Biochemist: Which surface of the target does the binder cover?

Structural biologist: A largely helical face of the flagellar protein FlgN from Rhodococcus, where exposed hydrophobic side chains lie among arginines, glutamines and aspartate. The binder is a nanobody. All structures here are computed, and so is every verdict on whether an edit helps, harms or preserves binding; nothing is measured.

Biochemist: I number both chains sequentially, without an antibody numbering scheme.

The target is: MNTNTSALSDQIRAVHQLVRTQLQILEIRHERSSHPMAKQQIAADIRYLSERCDALERILHSHTTSAKSSSSRAARLSDCIATIAGSADRRSVAALEHVLADQLADRVRTLESLAIALGDRPLQQWARGIHAVGAA

The starting nanobody is: QVQLQESGGGLVQPGGSLRLSCAASGSFSDLIAEGWYRQPPGKQREWVATIGTSGKTVYADSVKGRFAISRDNAKNTVYLQMNDLKPEDTAVYYCNALTLDGISWGQGTQVTVSS

What does the candidate with binder Ile103 to Arg do?

Structural biologist: Ile103, in CDR3, rests against target Cys80. With arginine, predicted affinity falls. No reliable pose emerges, so I can only suggest that this interface struggles to accommodate a charge in place of a hydrophobic contact.

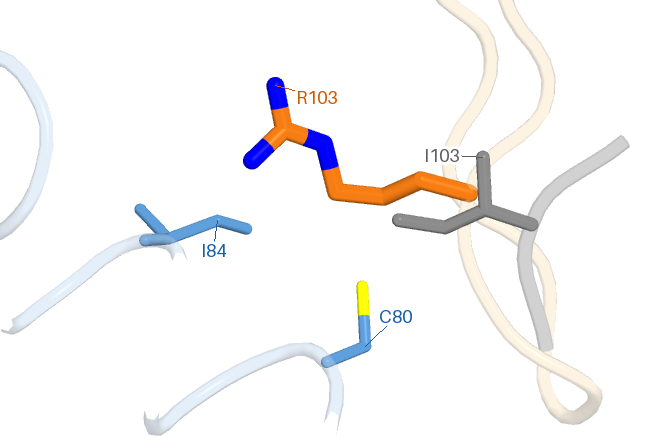
Ile103 to Arg near target Cys80 and Ile84, with the old side chain gray, the new one orange and target residues blue, as in all close-ups. Here and below, any dashes link polar atoms that lie close in one sampled model; the discussion ignores those that don't recur across predictions.

Biochemist: What about binder Leu100 to Ile?

Structural biologist: This CDR3 leucine nestles against target Ala14, Gln17 and Leu18, and its backbone hydrogen-bonds to Gln17. The candidate is a poorer predicted binder. Its placement is uncertain, but since both residues are hydrophobic, shape probably matters: isoleucine branches closer to the backbone.

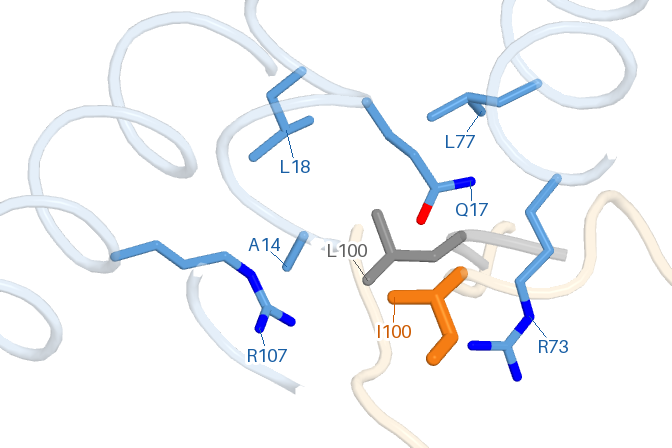
Leu100 to Ile, laid onto the earlier pose, near target Ala14, Gln17 and Leu18.

Biochemist: And Asp101 to Asn, next door in the binder?

Structural biologist: Asp101 forms salt bridges with target Arg73 and Arg76. Predicted affinity is about the same, so the working design stays. Asn101 has a backbone hydrogen bond to Arg76 in place of the bridges, and binder Leu31 loses its backbone bond to target Gln103. The charge seems dispensable here, perhaps because exposed salt bridges gain little over contact with water.

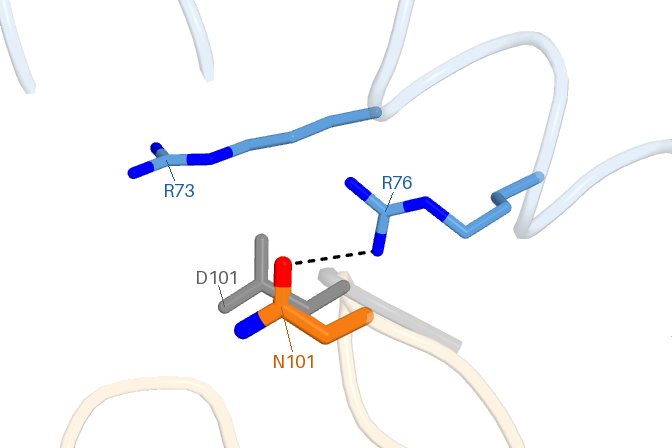
Asp101 to Asn beside target Arg73 and Arg76.

Biochemist: In CDR1, how does Ser29 to Tyr fare?

Structural biologist: Ser29 hydrogen-bonds through its backbone to target Arg107. The edit leaves predicted binding essentially unchanged and is not kept. Tyrosine retains that bond and adds one to target Gln11, with small packing changes elsewhere. A backbone contact can survive a different side chain, which may explain the tolerance.

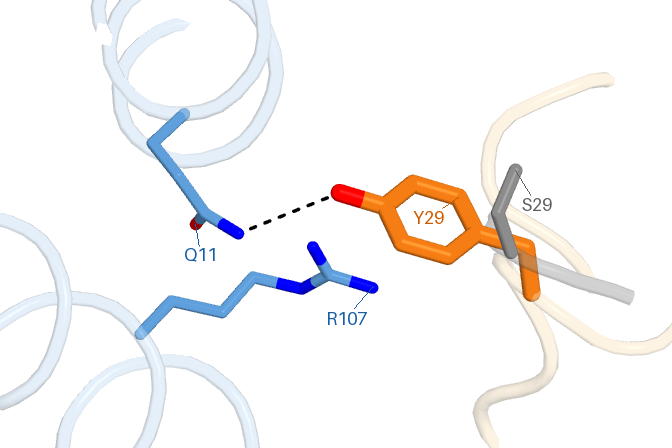
Ser29 to Tyr with target Gln11 and Arg107.

Biochemist: What happens with binder Ile32 to Thr?

Structural biologist: Ile32, also in CDR1, leans on target Leu77 and Gln103. Threonine is predicted to weaken binding. The complex cannot be modelled confidently, though a smaller, more polar side chain would plausibly cover this hydrophobic patch less well.

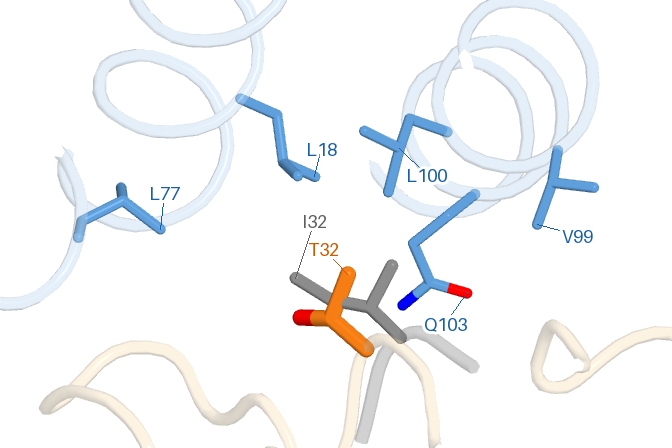
Ile32 to Thr among target Leu18, Leu77, Val99, Leu100 and Gln103.

Biochemist: Suppose CDR2 takes both Ser54 to Asn and Val58 to Tyr?

Structural biologist: Ser54 only grazes target Asp102, while Val58 contacts target Ala95. Predicted affinity rises sharply, and this becomes the working design. Asn54 hydrogen-bonds to Asp102, and Tyr58 spreads across target Ala95, His98 and Val99. Elsewhere, binder Asp30 gains a salt bridge to target Arg73, Ile32 reaches target Leu100, and Trp47 meets target Arg91. Longer side chains probably close gaps, but I cannot divide the credit between the edits.

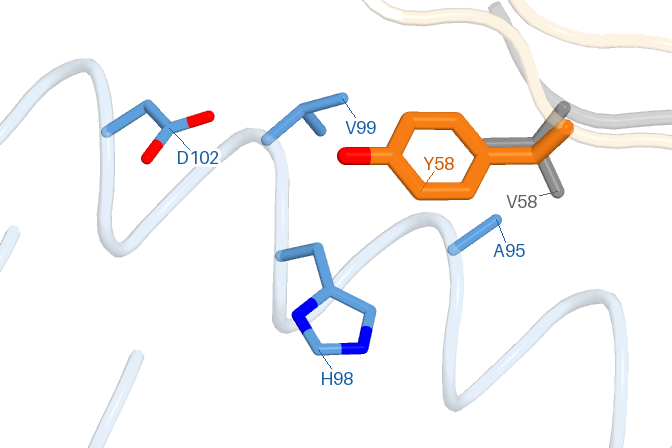
Val58 to Tyr with target Ala95, His98, Val99 and Asp102.

Biochemist: What about binder Leu31 to Tyr with Gly52 to Tyr?

Structural biologist: In this pose Leu31 hardly meets target Gln103, and Gly52, in CDR2, hardly meets target Val99. The pair is predicted to bind far worse. Tyr31 makes a backbone bond to Gln103, while Tyr52 hydrogen-bonds to target Ser92 and contacts Ala95, Leu96 and Val99. But the binder shifts: Trp47 leaves target Arg91 and Ser92, and Asp30 trades target Arg73 for Arg107. The added bulk may displace a better fit.

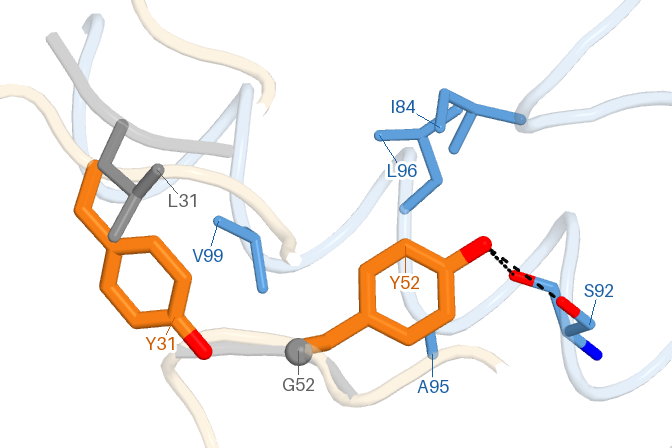
Gly52 to Tyr and Leu31 to Tyr, with the old binder laid onto the new pose, showing target Ser92, Ala95, Leu96 and Val99.

Biochemist: And binder Thr50 to Ser with Leu100 to His?

Structural biologist: Thr50, in CDR2, brushes target Val99; Leu100 still sits against target Ala14, Gln17 and Leu18. Predicted affinity falls. Ser50 contacts Val99, and His100 hydrogen-bonds to Gln17 and touches Leu18, but misses Ala14. The pose moves, breaking the bond from binder Asn54 to target Asp102 and bringing binder Glu46 near the like-charged target Asp89. Histidine may suit leucine's site poorly, though either edit could be responsible.

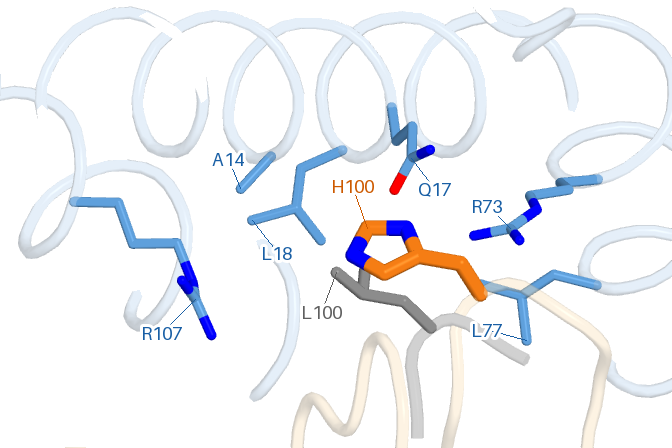
Leu100 to His near target Ala14, Gln17 and Leu18.

Biochemist: What does binder Tyr59 to Trp do?

Structural biologist: This CDR2 tyrosine has only glancing contact with target Arg91. The candidate is a better predicted binder and becomes the working design. Tryptophan makes just as little contact, so the interface does not explain the gain.

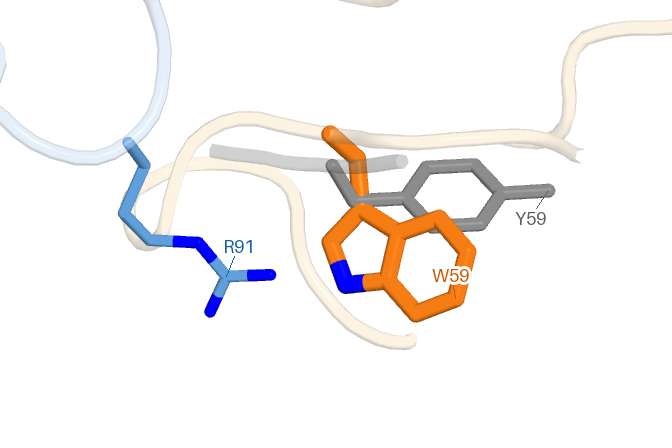
Tyr59 to Trp beside target Arg91.

Biochemist: How about binder Tyr58 to Ile with Gly102 to Phe?

Structural biologist: Tyr58 covers target Ala95, His98 and Val99, and Gly102, in CDR3, skims target Arg76, Leu77 and Cys80. Together the edits are predicted to weaken binding greatly. The binder slides, Ile58 lands on target Ser92 and Leu96, and Phe102 finds no stable partner. Binder Ser29 and Asp30 lose their links to target Arg107 and Arg73, respectively. Losing the ring at 58, crowding at 102, or both could be the cause.

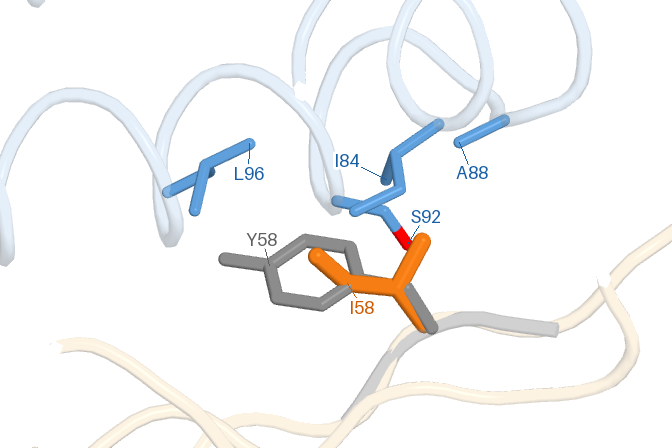
Tyr58 to Ile, with the old binder laid onto the new pose, near target Ser92 and Leu96.

Biochemist: What does binder Ile103 to Arg do now, alongside Asn54, Tyr58 and Trp59?

Structural biologist: Ile103 still rests on target Cys80. This time predicted affinity rises, and Arg103 joins the working design. It lies along target Cys80 and Ile84, although binder Ile32 loses touch with target Leu18. Arginine's long hydrocarbon stem can pack while its charged tip stays in water. Perhaps that pays only once CDR2 holds the binder steady, which would explain why the same edit hurt earlier.

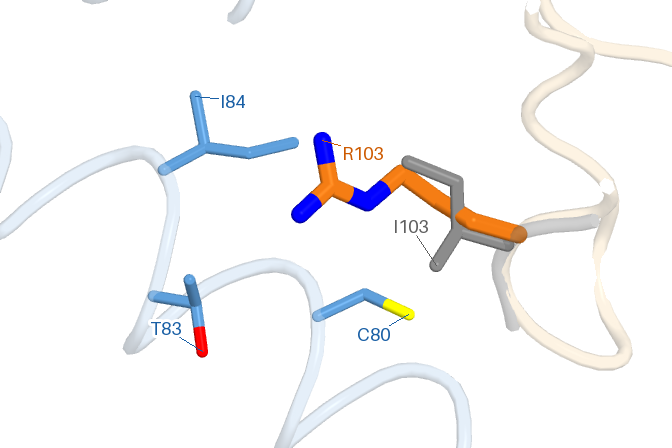
Ile103 to Arg with target Cys80, Thr83 and Ile84.

Biochemist: And binder Asp101 to Glu?

Structural biologist: Here Asp101 lies against target Arg73, bridges to both Arg73 and Arg76, and has a backbone bond to Arg76. The candidate is predicted to bind worse. Glutamate keeps Arg73 but loses both links to Arg76. Since asparagine was tolerated earlier, length likely matters more than charge.

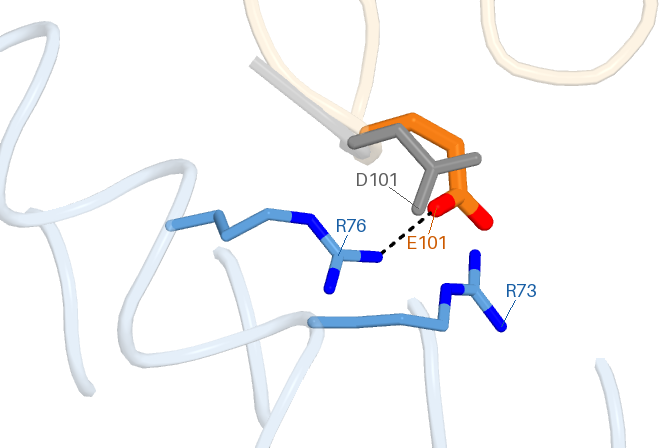
Asp101 to Glu beside target Arg73 and Arg76.

Biochemist: What comes of binder Leu31 to Ile with Gly52 to Asn?

Structural biologist: Leu31 currently has a backbone bond to target Gln103, and Gly52 is just within reach of target Val99. The result is a poorer predicted binder. Ile31 loses that bond. Asn52 contacts Val99 and hydrogen-bonds to target Asp102, but binder Asn54 no longer does. The two asparagines may compete for one partner, though neither edit is tested alone.

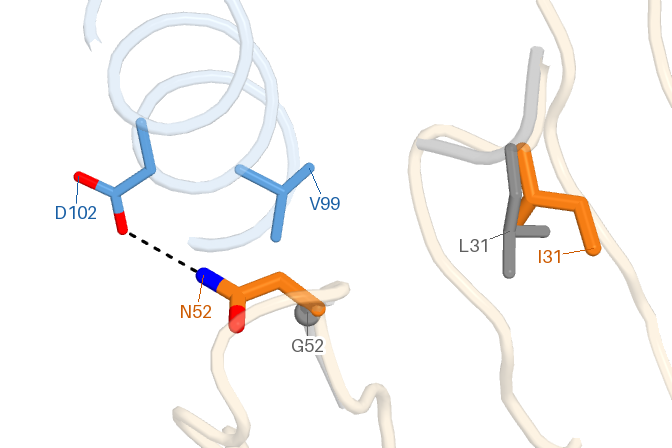
Gly52 to Asn and Leu31 to Ile, with target Val99 and Asp102.

Biochemist: And binder Gly52 to Ser combined with Asp101 to Glu?

Structural biologist: Gly52 grazes target Val99, while Asp101 holds target Arg73 and Arg76. Predicted affinity falls steeply. Glu101 again lets go of Arg76. Ser52 presses on Val99, binder Ile32 loses that valine, and Asn54 loses its bond to target Asp102. The drop exceeds that for Glu101 alone, suggesting that even a small side chain at 52 disturbs its neighbours.

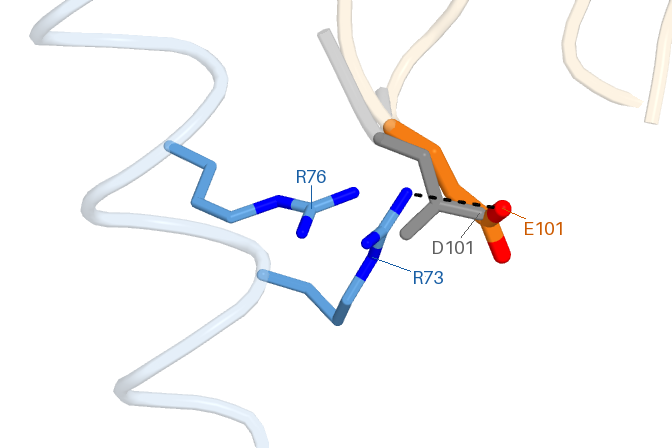
Asp101 to Glu, in the candidate also carrying Ser52, with target Arg73 and Arg76.

Biochemist: What about binder Gly102 to Ile by itself?

Structural biologist: The glycine makes only faint contact with target Arg76, Leu77 and Cys80. This candidate is a much poorer predicted binder. Isoleucine forms no lasting contact, binder Asp101 loses its backbone bond to Arg76, and Ile32 comes off target Val99. The loop may need glycine's small size or its unusual backbone freedom.

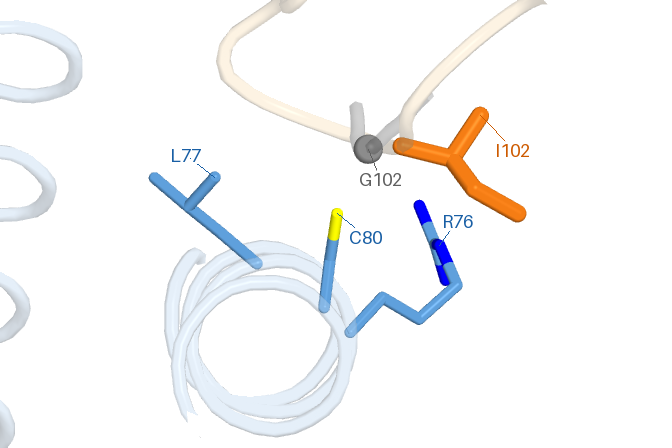
Gly102 to Ile near target Arg76, Leu77 and Cys80.

Biochemist: And a polar residue, binder Gly102 to Asn?

Structural biologist: Starting from the same faintly touching glycine, this edit is also predicted to weaken binding greatly. Asparagine finds no steady partner, and the same Asp101 and Ile32 contacts disappear. With polar and hydrophobic replacements behaving alike, the trouble is probably having a side chain there at all.

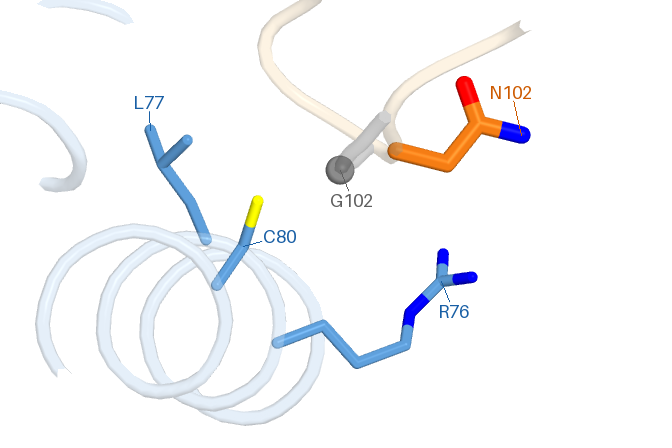
Gly102 to Asn near target Arg76, Leu77 and Cys80.

Biochemist: How does binder Tyr58 to Leu with Leu100 to Tyr fare?

Structural biologist: Tyr58 lies over target Ala95, His98 and Val99, and Leu100 against target Ala14, Gln17 and Leu18. The candidate is predicted to bind far worse. No trustworthy pose results, so I cannot trace the damage, but altering two well-packed positions at once plausibly loosens the whole interface.

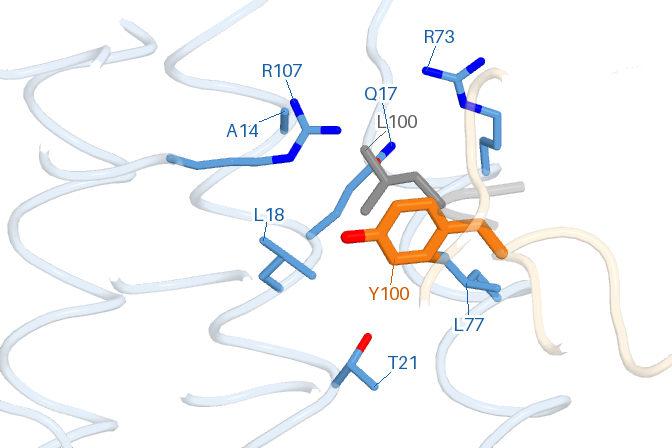
Leu100 to Tyr near target Ala14, Gln17, Leu18 and Thr21.

Biochemist: Which design comes out best overall?

Structural biologist: The one carrying Ser54 to Asn, Val58 to Tyr, Tyr59 to Trp and Ile103 to Arg. It is predicted to bind far better than the start, with a confidently modelled interface.

Its sequence is: QVQLQESGGGLVQPGGSLRLSCAASGSFSDLIAEGWYRQPPGKQREWVATIGTNGKTYWADSVKGRFAISRDNAKNTVYLQMNDLKPEDTAVYYCNALTLDGRSWGQGTQVTVSS

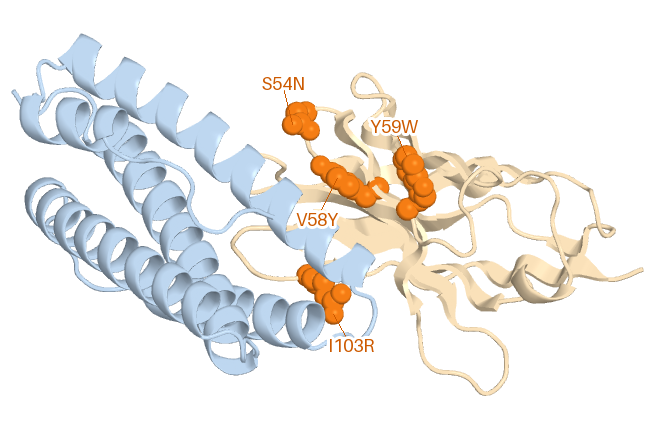
The whole final complex, with the target pale blue, the binder pale orange and side chains that differ from the start as orange spheres.

Biochemist: So what does this target want from a binder?

Structural biologist: The predictions favor well-fitted hydrophobic contacts: binder Leu100 against target Ala14, Gln17 and Leu18, and binder Ile32 against target Val99, Leu100 and Gln103. They favor Tyr58 over target Ala95, His98 and Val99 together with Asn54 bonding to target Asp102, a pair not tested separately. Trp59 helps for unclear reasons, and Arg103 along target Cys80 and Ile84 helps only in the design with those CDR2 edits. Binder position 101 appears to need a short polar side chain beside target Arg73 and Arg76, while position 29 tolerates a ring.

They argue against replacing binder Gly102, and probably Gly52, lengthening Asp101, making Ile32 smaller and polar, reshaping binder Leu100, or adding contacts at the cost of the existing pose.